# Fitting an antibody to a polar loop and an acidic helix

A protein surface that mixes charged groups with exposed backbone poses a chemical problem: water already satisfies both, and a binder has to replace the hydrogen bonds it displaces. The target here, a bacterial dinitrogenase iron-molybdenum cofactor biosynthesis domain-containing protein, offered such a surface, with a polar loop, a glutamate-bearing helix and several aromatic side chains.

Target sequence: MRIAFTSTGKSWDSIIDSRFGRTEYIVIFDEETKTLELVDNSAVKNEAHGAGTATAQKMYEVKPDVLITGNGPGETAATALKNLNMKIYVDAHNLTLEQAYESYRNGALKEI

Starting antibody Fv: VH: DVQLQESGPSLVKPSQTLSLTCSVTGDSVTRNSWSWIRKFPGNRLEYMGYVMSAGIIYYNPSLKSRISITRDTSKNQYYLDLNSVTTEDTATYYCANKGLDYWGQGTLVTVSA VL: DIVLTQSPATLSVTPGNSVSLSCRASQSVSLYLHWYQQKSHESPRLLIKYVSQSLSGIPSRFSGSGSGTDFTLSINSVETEDFGMYFCQQSFDEPHTFGGGTKLEIK

Folding the sequences together gives this model.
């Protein structure tokens, strides 16, 4: 499975970015290859509107199986994501990517 | 309280494998993530690699072909193997958790003919 | 690899005075910058994580600041127990890297 995290950094020690739409990075963990891939999403910092839709477009380009984030996508972004076969887990606030991954594996994160 | 203790030889000959053990008390070796760090003469620190609780392993690319990190859950230990050492591998070796909040006391390993 | 450059290499101070230690990164590490103290014959000790977050039990005279590429560890009213080595470390990207250290010594 390919697991995406909204992140403020590039490594397992990075903190989950609680914001879906304005996340600086999307980090993809490939459970098969055991590797991390970085998707730079920092350009959304300059968007006055539509950051959530732009980030949703990144999800369509990357096509992860799972997304782990804090607040989760807003109503408009969530609607845009409906056609992507991706499970979304929320409330990973203040966790490292590693802690979020472990919470996901243990069934401790809320699925929306 | 978590405690970490390095053990192994203090002297290794060039071309041999440096093998170190970290004994973990106060936590399970599979419930946390663990790393190896070394400090060269002259105070240069190097993050060598880690093993995560889920078994995911990272090796510093500078060491990739020479380094191995493994765990033994029955002994509650994790290990460093560094192959084909040279005198440039002389350093103090530390075990620590991945986040570097808990460190062992360190063990000096000298690589000399 | 991200290079962390610490300055000065050695800092001599009379106890009671305040000092600042600099760490500069070769590229942005965001807020993923941490500070360690290492006294003679001891293991490194984490003082400050994520630029400015003190660990429990760390004296309040230690504080961190900065962002991106420029970071500072401040020690207000240095005590004799503070002498030793100080290292910055980044966890933004792999491999995680350390600065070359600043030696804090008695003037």
């Amino acid at each position: 499975m390919r697991i995406a995290f909204t992140s403020t950094g590039k490594s397992w020690d990075s903190i989950i970015d609680s914001r879906f739409g304005r996340t600086e990075y999307i980090v993809i963990f490939d459970e098969e290859t055991k590797t991390l891939e970085l998707v730079d999403n920092s350009a959304v910092k300059n968007e006055a509107h539509g950051a959530g839709t732009a980030t949703a477009q990144k999800m369509y380009e990357v096509k992860p199986d799972v997304l782990i984030t804090g607040n989760g996508p807003g109503e408009t972004a969530a609607t845009a994501l409906k056609n992507l076969n991706m499970k979304i887990y929320v409330d990973a606030h203040n966790l490292t990517l590693e802690q979020a991954y472990e919470s996901y594996r243990n069934g401790a994160l809320k699925e929306i | 309280d978590v405690q970490l203790q390095e053990s192994g030889p203090s002297l290794v000959k060039p071309s041999q494998t440096l093998s170190l053990t970290c004994s973990v008390t106060g936590d399970s070796v599979t419930r946390n993530s663990w790393s190896w760090i070394r400090k060269f003469p002259g105070n240069r620190l190097e993050y060598m690699g880690y093993v995560m609780s889920a078994g995911i392993i990272y090796y510093n690319p500078s060491l990739k072909s020479r380094i191995s990190i493994t765990r033994d859950t029955s002994k509650n230990q994790y290990y460093l193997d560094l192959n084909s050492v040279t005198t440039e591998d002389t350093a103090t070796y530390y075990c620590a958790n991945k986040g570097l909040d808990y460190w062992g006391q360190g063990t000096l390993v000298t690589v000399s003919a | 690899d991200i290079v962390l450059t610490q300055s000065p290499a050695t800092l001599s101070v009379t106890p009671g005075n305040s000092v600042s230690l600099s760490c500069r990164a070769s590229q942005s590490v965001s807020l993923y910058l941490h500070w360690y103290q290492q006294k003679s014959h001891e293991s490194p000790r984490l003082l400050i994580k994520y630029v400015s977050q003190s660990l429990s039990g760390i004296p309040s005279r230690f504080s961190g600041s900065g962002s991106g590429t420029d970071f500072t560890l401040s020690i207000n009213s240095v005590e004799t127990e503070d002498f030793g080595m100080y290292f910055c470390q980044q966890s933004f990207d792999e491999p995680h890297t350390f600065g070359g250290g600043t030696k804090l010594e008695i003037k």

All structures and effects are computational, so a prediction rather than an experiment decided each outcome. Numbering runs sequentially along each chain, with no antibody scheme applied. Binder residues are marked heavy or light, and each candidate was built on the running best and compared with it.

## Light CDR3, heavy CDR2 and light CDR2

The first candidate, light F92I, was predicted to be neutral. The phenylalanine in CDR3 had rested against target G9, K10 and Y25. Isoleucine kept only the packing on G9, but its backbone still hydrogen bonded to that of K10, suggesting that the ring was dispensable. The starting design remained the running best.

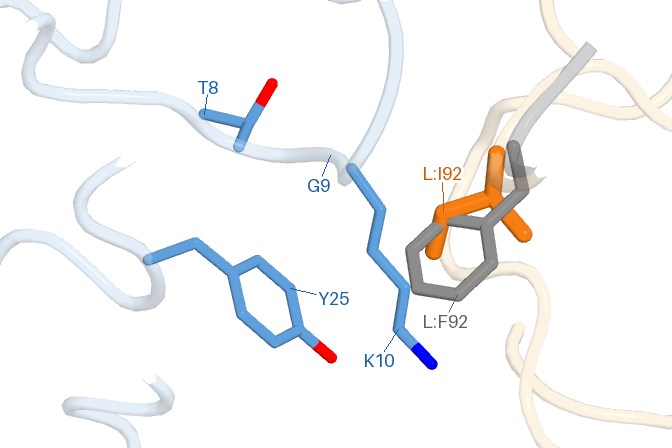
Light F92I near target G9, K10 and Y25, with the old side chain gray, the new one orange and target residues blue. Each close-up shows one of several predicted models, with close polar atoms joined by dashes; the text follows the consensus of the predictions, so the two can differ.

With heavy A54Y, computed binding went up. Alanine at this CDR2 position had only grazed Y101, E102 and R105 on the target helix. Tyrosine packed against all three, and its backbone formed a hydrogen bond to target K34. A large ring with a polar tip plausibly suited this mixed aromatic and charged patch. The candidate became the running best.

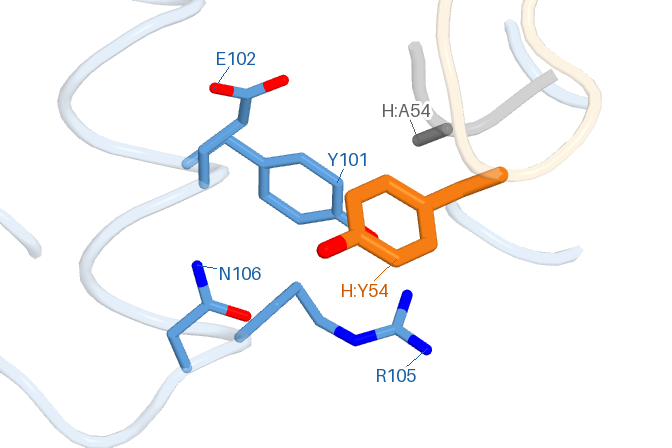
Heavy A54Y beside target Y101, E102 and R105.

Light L55M ranked about level and was not kept. Neither leucine nor methionine made lasting contact with the target from this CDR2 position, so the swap probably had little to act on.

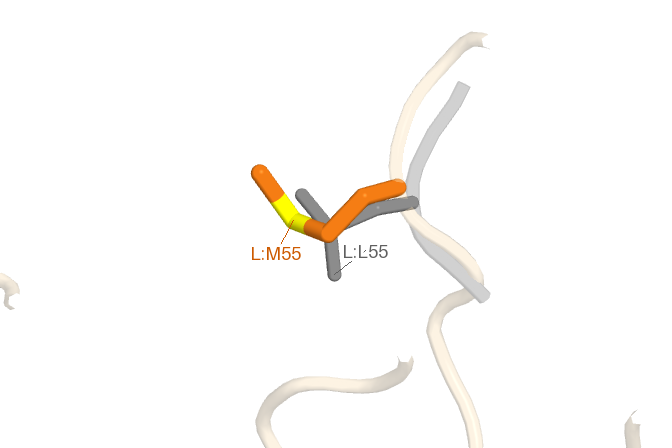
Light L55M, with no target residue near enough to be drawn.

Light F92L also left computed binding essentially unchanged. Leucine retained the packing and backbone bond with target K10 but gave up G9 and Y25. Elsewhere, light D93 gained a salt bridge to K10 and light Y50 packed on target I15. Again the backbone bond had survived a smaller side chain, and phenylalanine stayed.

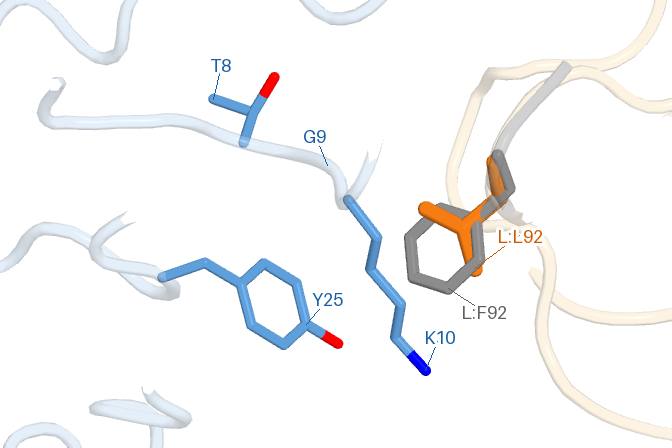
Light F92L near target G9, K10 and Y25.

## Heavy CDR2 against the helix

The paired edit heavy Y54Q/I56M was predicted to be strongly deleterious. Glutamine packed only on target Y101, losing E102, R105 and the bond to K34. Methionine kept the isoleucine's contacts with target W12, F29 and Y101. That pattern cast suspicion on heavy position 54, although this candidate could not separate the two edits.

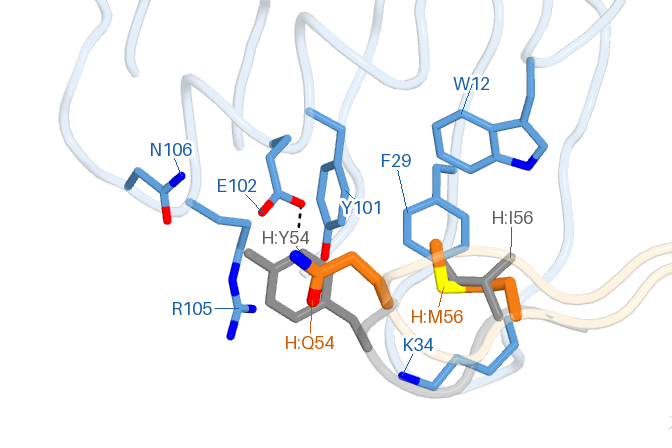
Heavy Y54Q/I56M among target W12, F29, K34, Y101, E102 and R105.

Heavy Y54W underperformed in silico by a wide margin. Tryptophan still covered target Y101, E102 and R105, and heavy K98 gained packing on target E98, but the backbone bond to K34 disappeared. Aromatic bulk was evidently not enough. The larger ring may have shifted the loop, though the contacts alone hardly explained so large a drop.

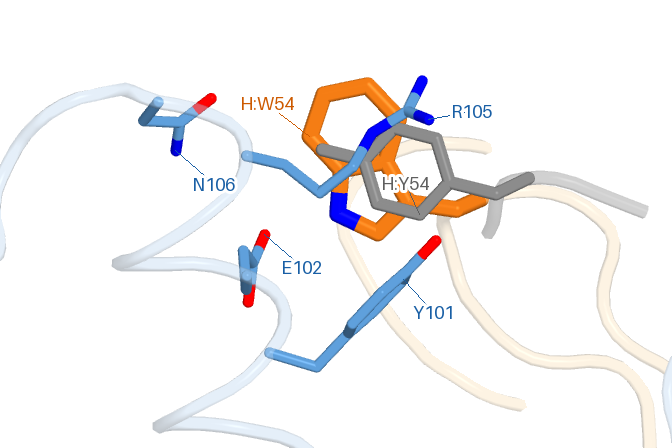
Heavy Y54W beside target Y101, E102 and R105.

Heavy Y54S ranked lower. Serine made a backbone hydrogen bond to target E102, but lost the bond to K34 and all of the ring's packing. It was probably too short to cover the helix surface, and the running best kept its tyrosine.

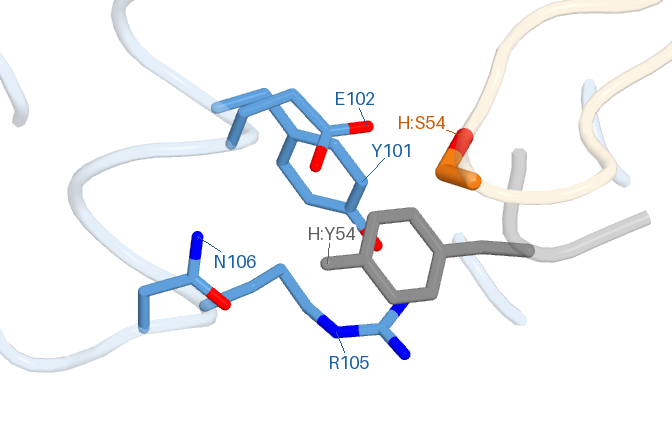
Heavy Y54S beside target Y101, E102 and R105.

## Light CDR1 and CDR3 along the loop

Light Y32H was predicted to boost binding. In CDR1, histidine preserved the tyrosine's hydrogen bonds to target T8 and the I15 backbone, along with packing on T8 and S14, but no longer packed on I15. Light Y50 picked up that packing and a bond to the target D13 backbone, while light F92 added a backbone-to-backbone bond with target S11. The smaller ring may have let its neighbours settle against the loop. This edit was carried forward.

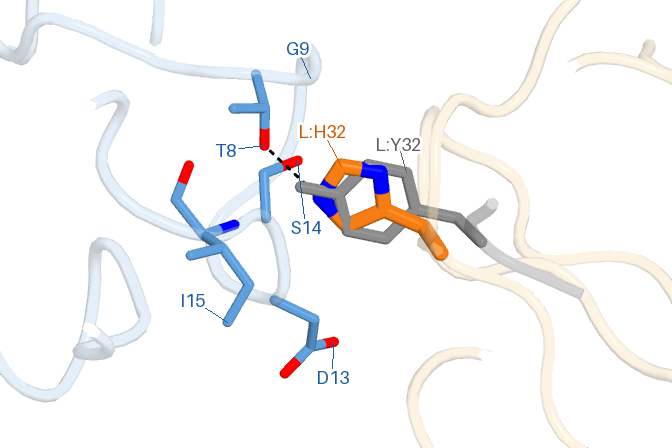
Light Y32H beside target T8, S14 and I15.

For light S91R, the prediction was neutral. Arginine kept the serine's backbone bond to target S11 and added packing and a salt bridge with D13, while light F92 lost a backbone bond to target S14. That loss, or the cost of pulling charges out of water, may have offset the gain. Serine was retained.

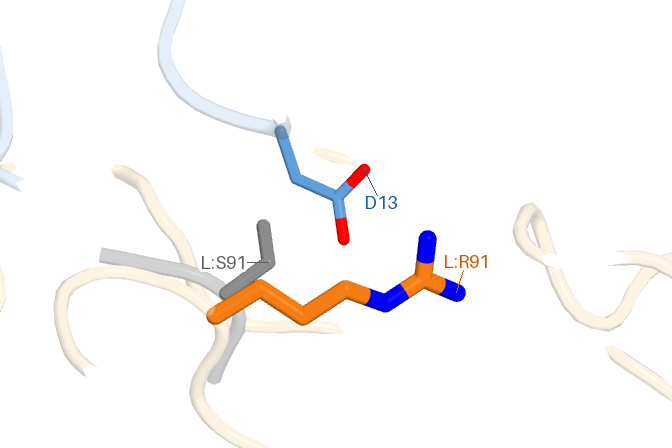
Light S91R next to target D13.

## Heavy CDR2 and light CDR3 around the acidic residues

Heavy Y54S, tried now alongside light H32, was predicted to diminish binding. In this background the tyrosine also hydrogen bonded to target E102, in addition to its helix packing and its bond to K34. Serine merely brushed R105. The preference for tyrosine thus held in both backgrounds.

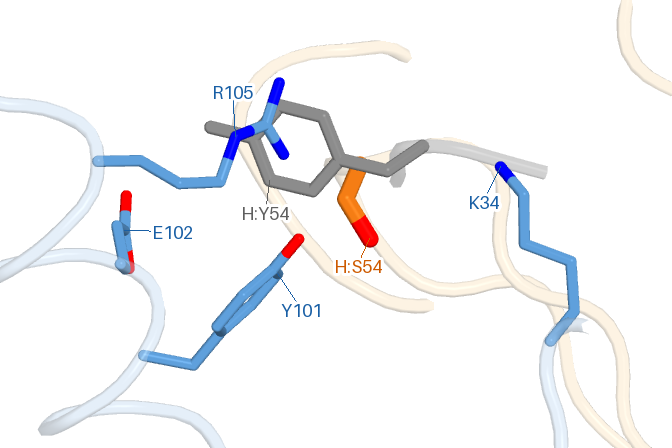
Heavy Y54S near target K34, Y101, E102 and R105.

Computed binding went down with heavy M52R/light E94D. Arginine kept the methionine's packing on target W12 and E98 and formed salt bridges to D13 and E98. However, heavy S33 lost its hydrogen bond to E98, and heavy K98 its salt bridge to D13. The shorter aspartate at light 94 also drew back from target S11. Arginine may have competed for acids that already had partners, but neither edit was tested alone, and both were dropped.

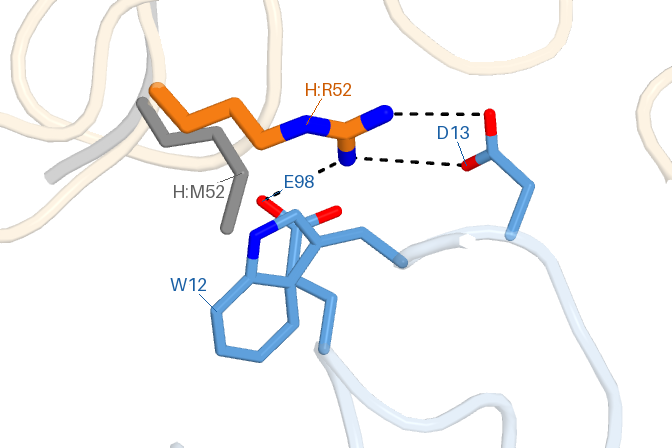
Heavy M52R among target W12, D13 and E98.

Heavy S53R/light P95H outperformed the running best in silico and replaced it. The serine had no stable target contact in this background, whereas arginine packed on target E102 and formed a salt bridge with it. Light 95 made no lasting contact as either proline or histidine. Its neighbour light E94, however, gained packing on target L36 and a bond to the W12 backbone, while light D93 lost its packing on target K10. The charge pair, a reshaped light CDR3, or both could have been responsible.

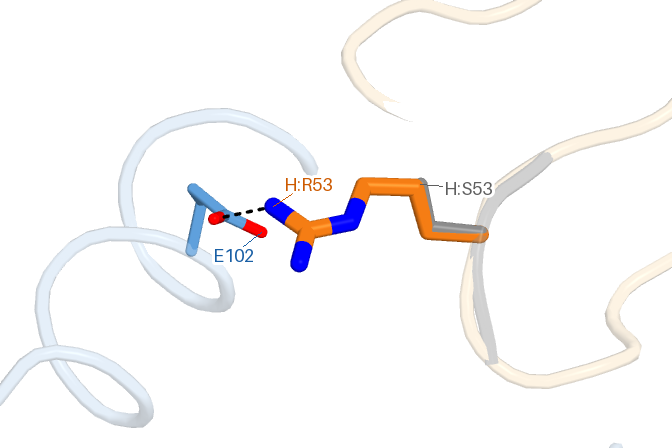
Heavy S53R next to target E102.

## The light chain's edge of the loop

Light H32D was predicted to be neutral and was set aside. Aspartate packed on and hydrogen bonded to target S14, giving up the histidine's contacts with T8 and I15. Light S30 gained a bond to the T8 backbone, so the polar network apparently had a comparable alternative arrangement.

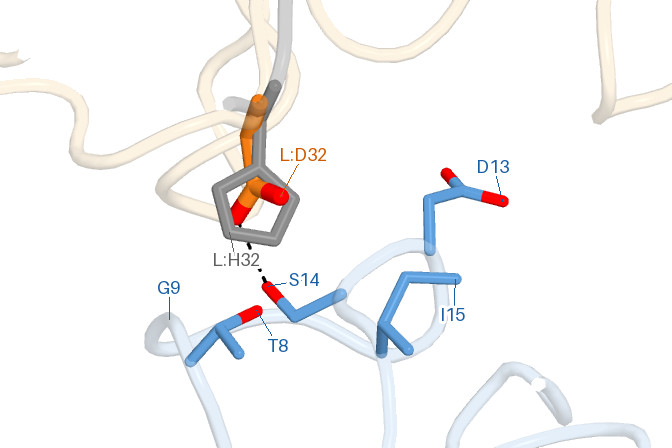
Light H32D beside target T8, S14 and I15.

Computed binding held steady with light D93S. Aspartate and serine both only skimmed target K10 and S11, suggesting that the negative charge contributed little here. The running best was unchanged.

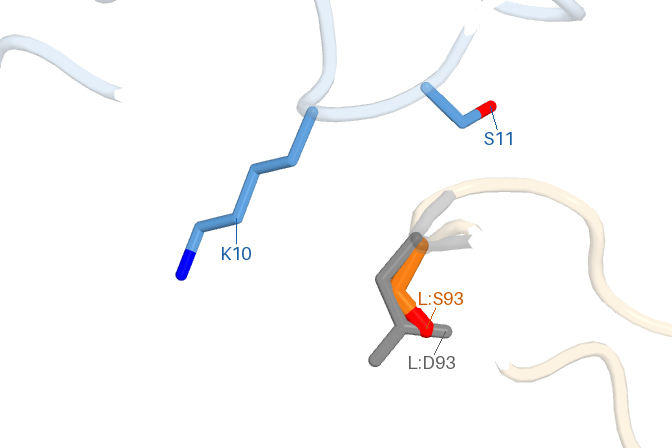
Light D93S near target K10 and S11.

Light S30T/D93I ranked about even as well. Both original residues had been marginal to the interface. Threonine now bonded to the target T8 backbone and isoleucine packed on K10, but these contacts brought no clear predicted benefit, and neither edit was kept.

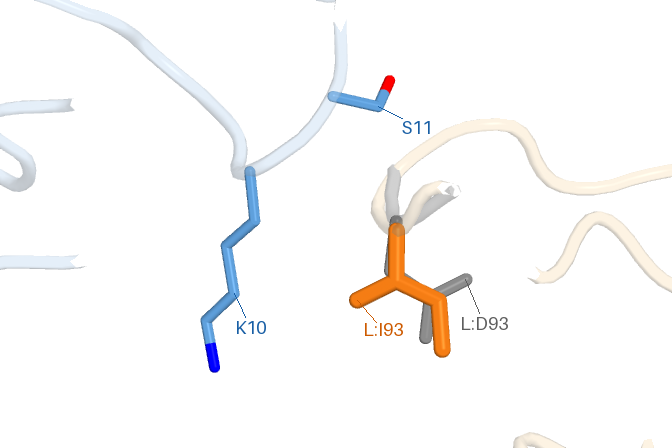
Light D93I near target K10 and S11.

Light D93P was predicted to diminish binding sharply. Proline sat as loosely against target K10 and S11 as aspartate had, yet light H32 lost its bond to the target I15 backbone and heavy Y54 its bond to target E102. Because serine and isoleucine had been tolerated, the likely cause was proline's constrained backbone, which may have distorted CDR3 and shifted the whole Fv.

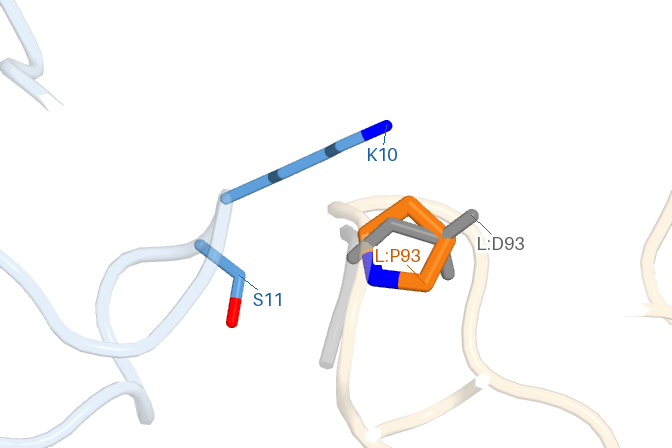
Light D93P near target K10 and S11.

## Heavy CDR2 beside the target tryptophan

Heavy Y50L underperformed in silico and was discarded. Tyrosine had only lightly touched target W12, leucine had no persistent contact, and heavy K98 gained packing on target E98. These changes did not explain the decline, though the ring may have supported neighbouring binder residues.

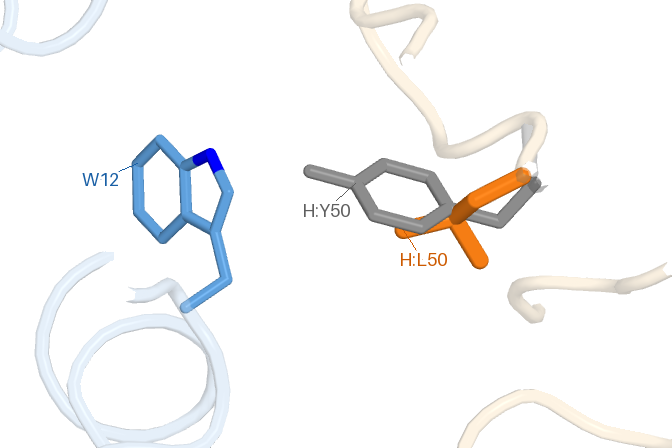
Heavy Y50L near target W12.

## What this target wants from a binder

The best design overall carried heavy S53R/A54Y and light Y32H/P95H. It ranked far higher than the start, and its interface was predicted with confidence.

Final sequence: VH: DVQLQESGPSLVKPSQTLSLTCSVTGDSVTRNSWSWIRKFPGNRLEYMGYVMRYGIIYYNPSLKSRISITRDTSKNQYYLDLNSVTTEDTATYYCANKGLDYWGQGTLVTVSA VL: DIVLTQSPATLSVTPGNSVSLSCRASQSVSLHLHWYQQKSHESPRLLIKYVSQSLSGIPSRFSGSGSGTDFTLSINSVETEDFGMYFCQQSFDEHHTFGGGTKLEIK

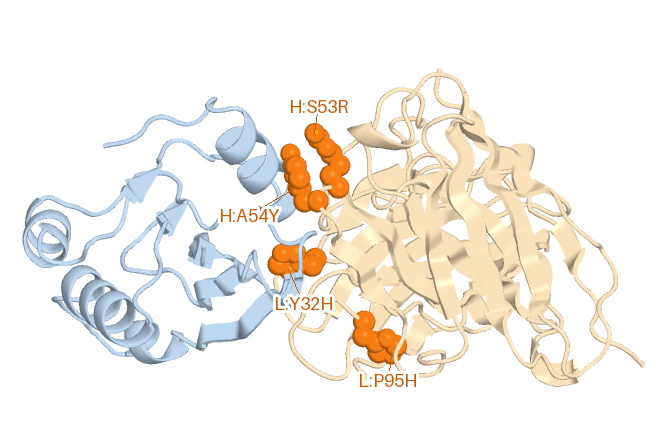
The whole final complex, with the target pale blue, the binder pale orange and side chains that differ from the start shown as orange spheres.

On the target helix, the predictions favored tyrosine at heavy 54, covering Y101, E102 and R105. Alanine, serine and tryptophan all did worse, as did glutamine in a paired edit. Arginine at heavy 53 complemented target E102, although its benefit was never separated from that of light P95H.

In the middle of the modelled interface, the hydrophobic heavy M52 and I56 packed on target W12. Heavy K98 paired with target D13 and E98, supported by hydrogen bonds from light H96 and heavy S33, respectively. Candidates that added arginine to this already partnered network, at light 91 or heavy 52, gave no predicted gain.

Along the target loop, the predictions favored a compact polar side chain at light 32, where histidine beat tyrosine and aspartate matched histidine. Backbone hydrogen bonds from light 91 and 92 persisted through every substitution at those positions, and light Y50 and E94 bonded to the target backbone. Light 92 and 93 allowed varied side chains, but the predictions argued against proline at light 93 and against trading heavy Y50 for leucine, even though both positions made little direct contact.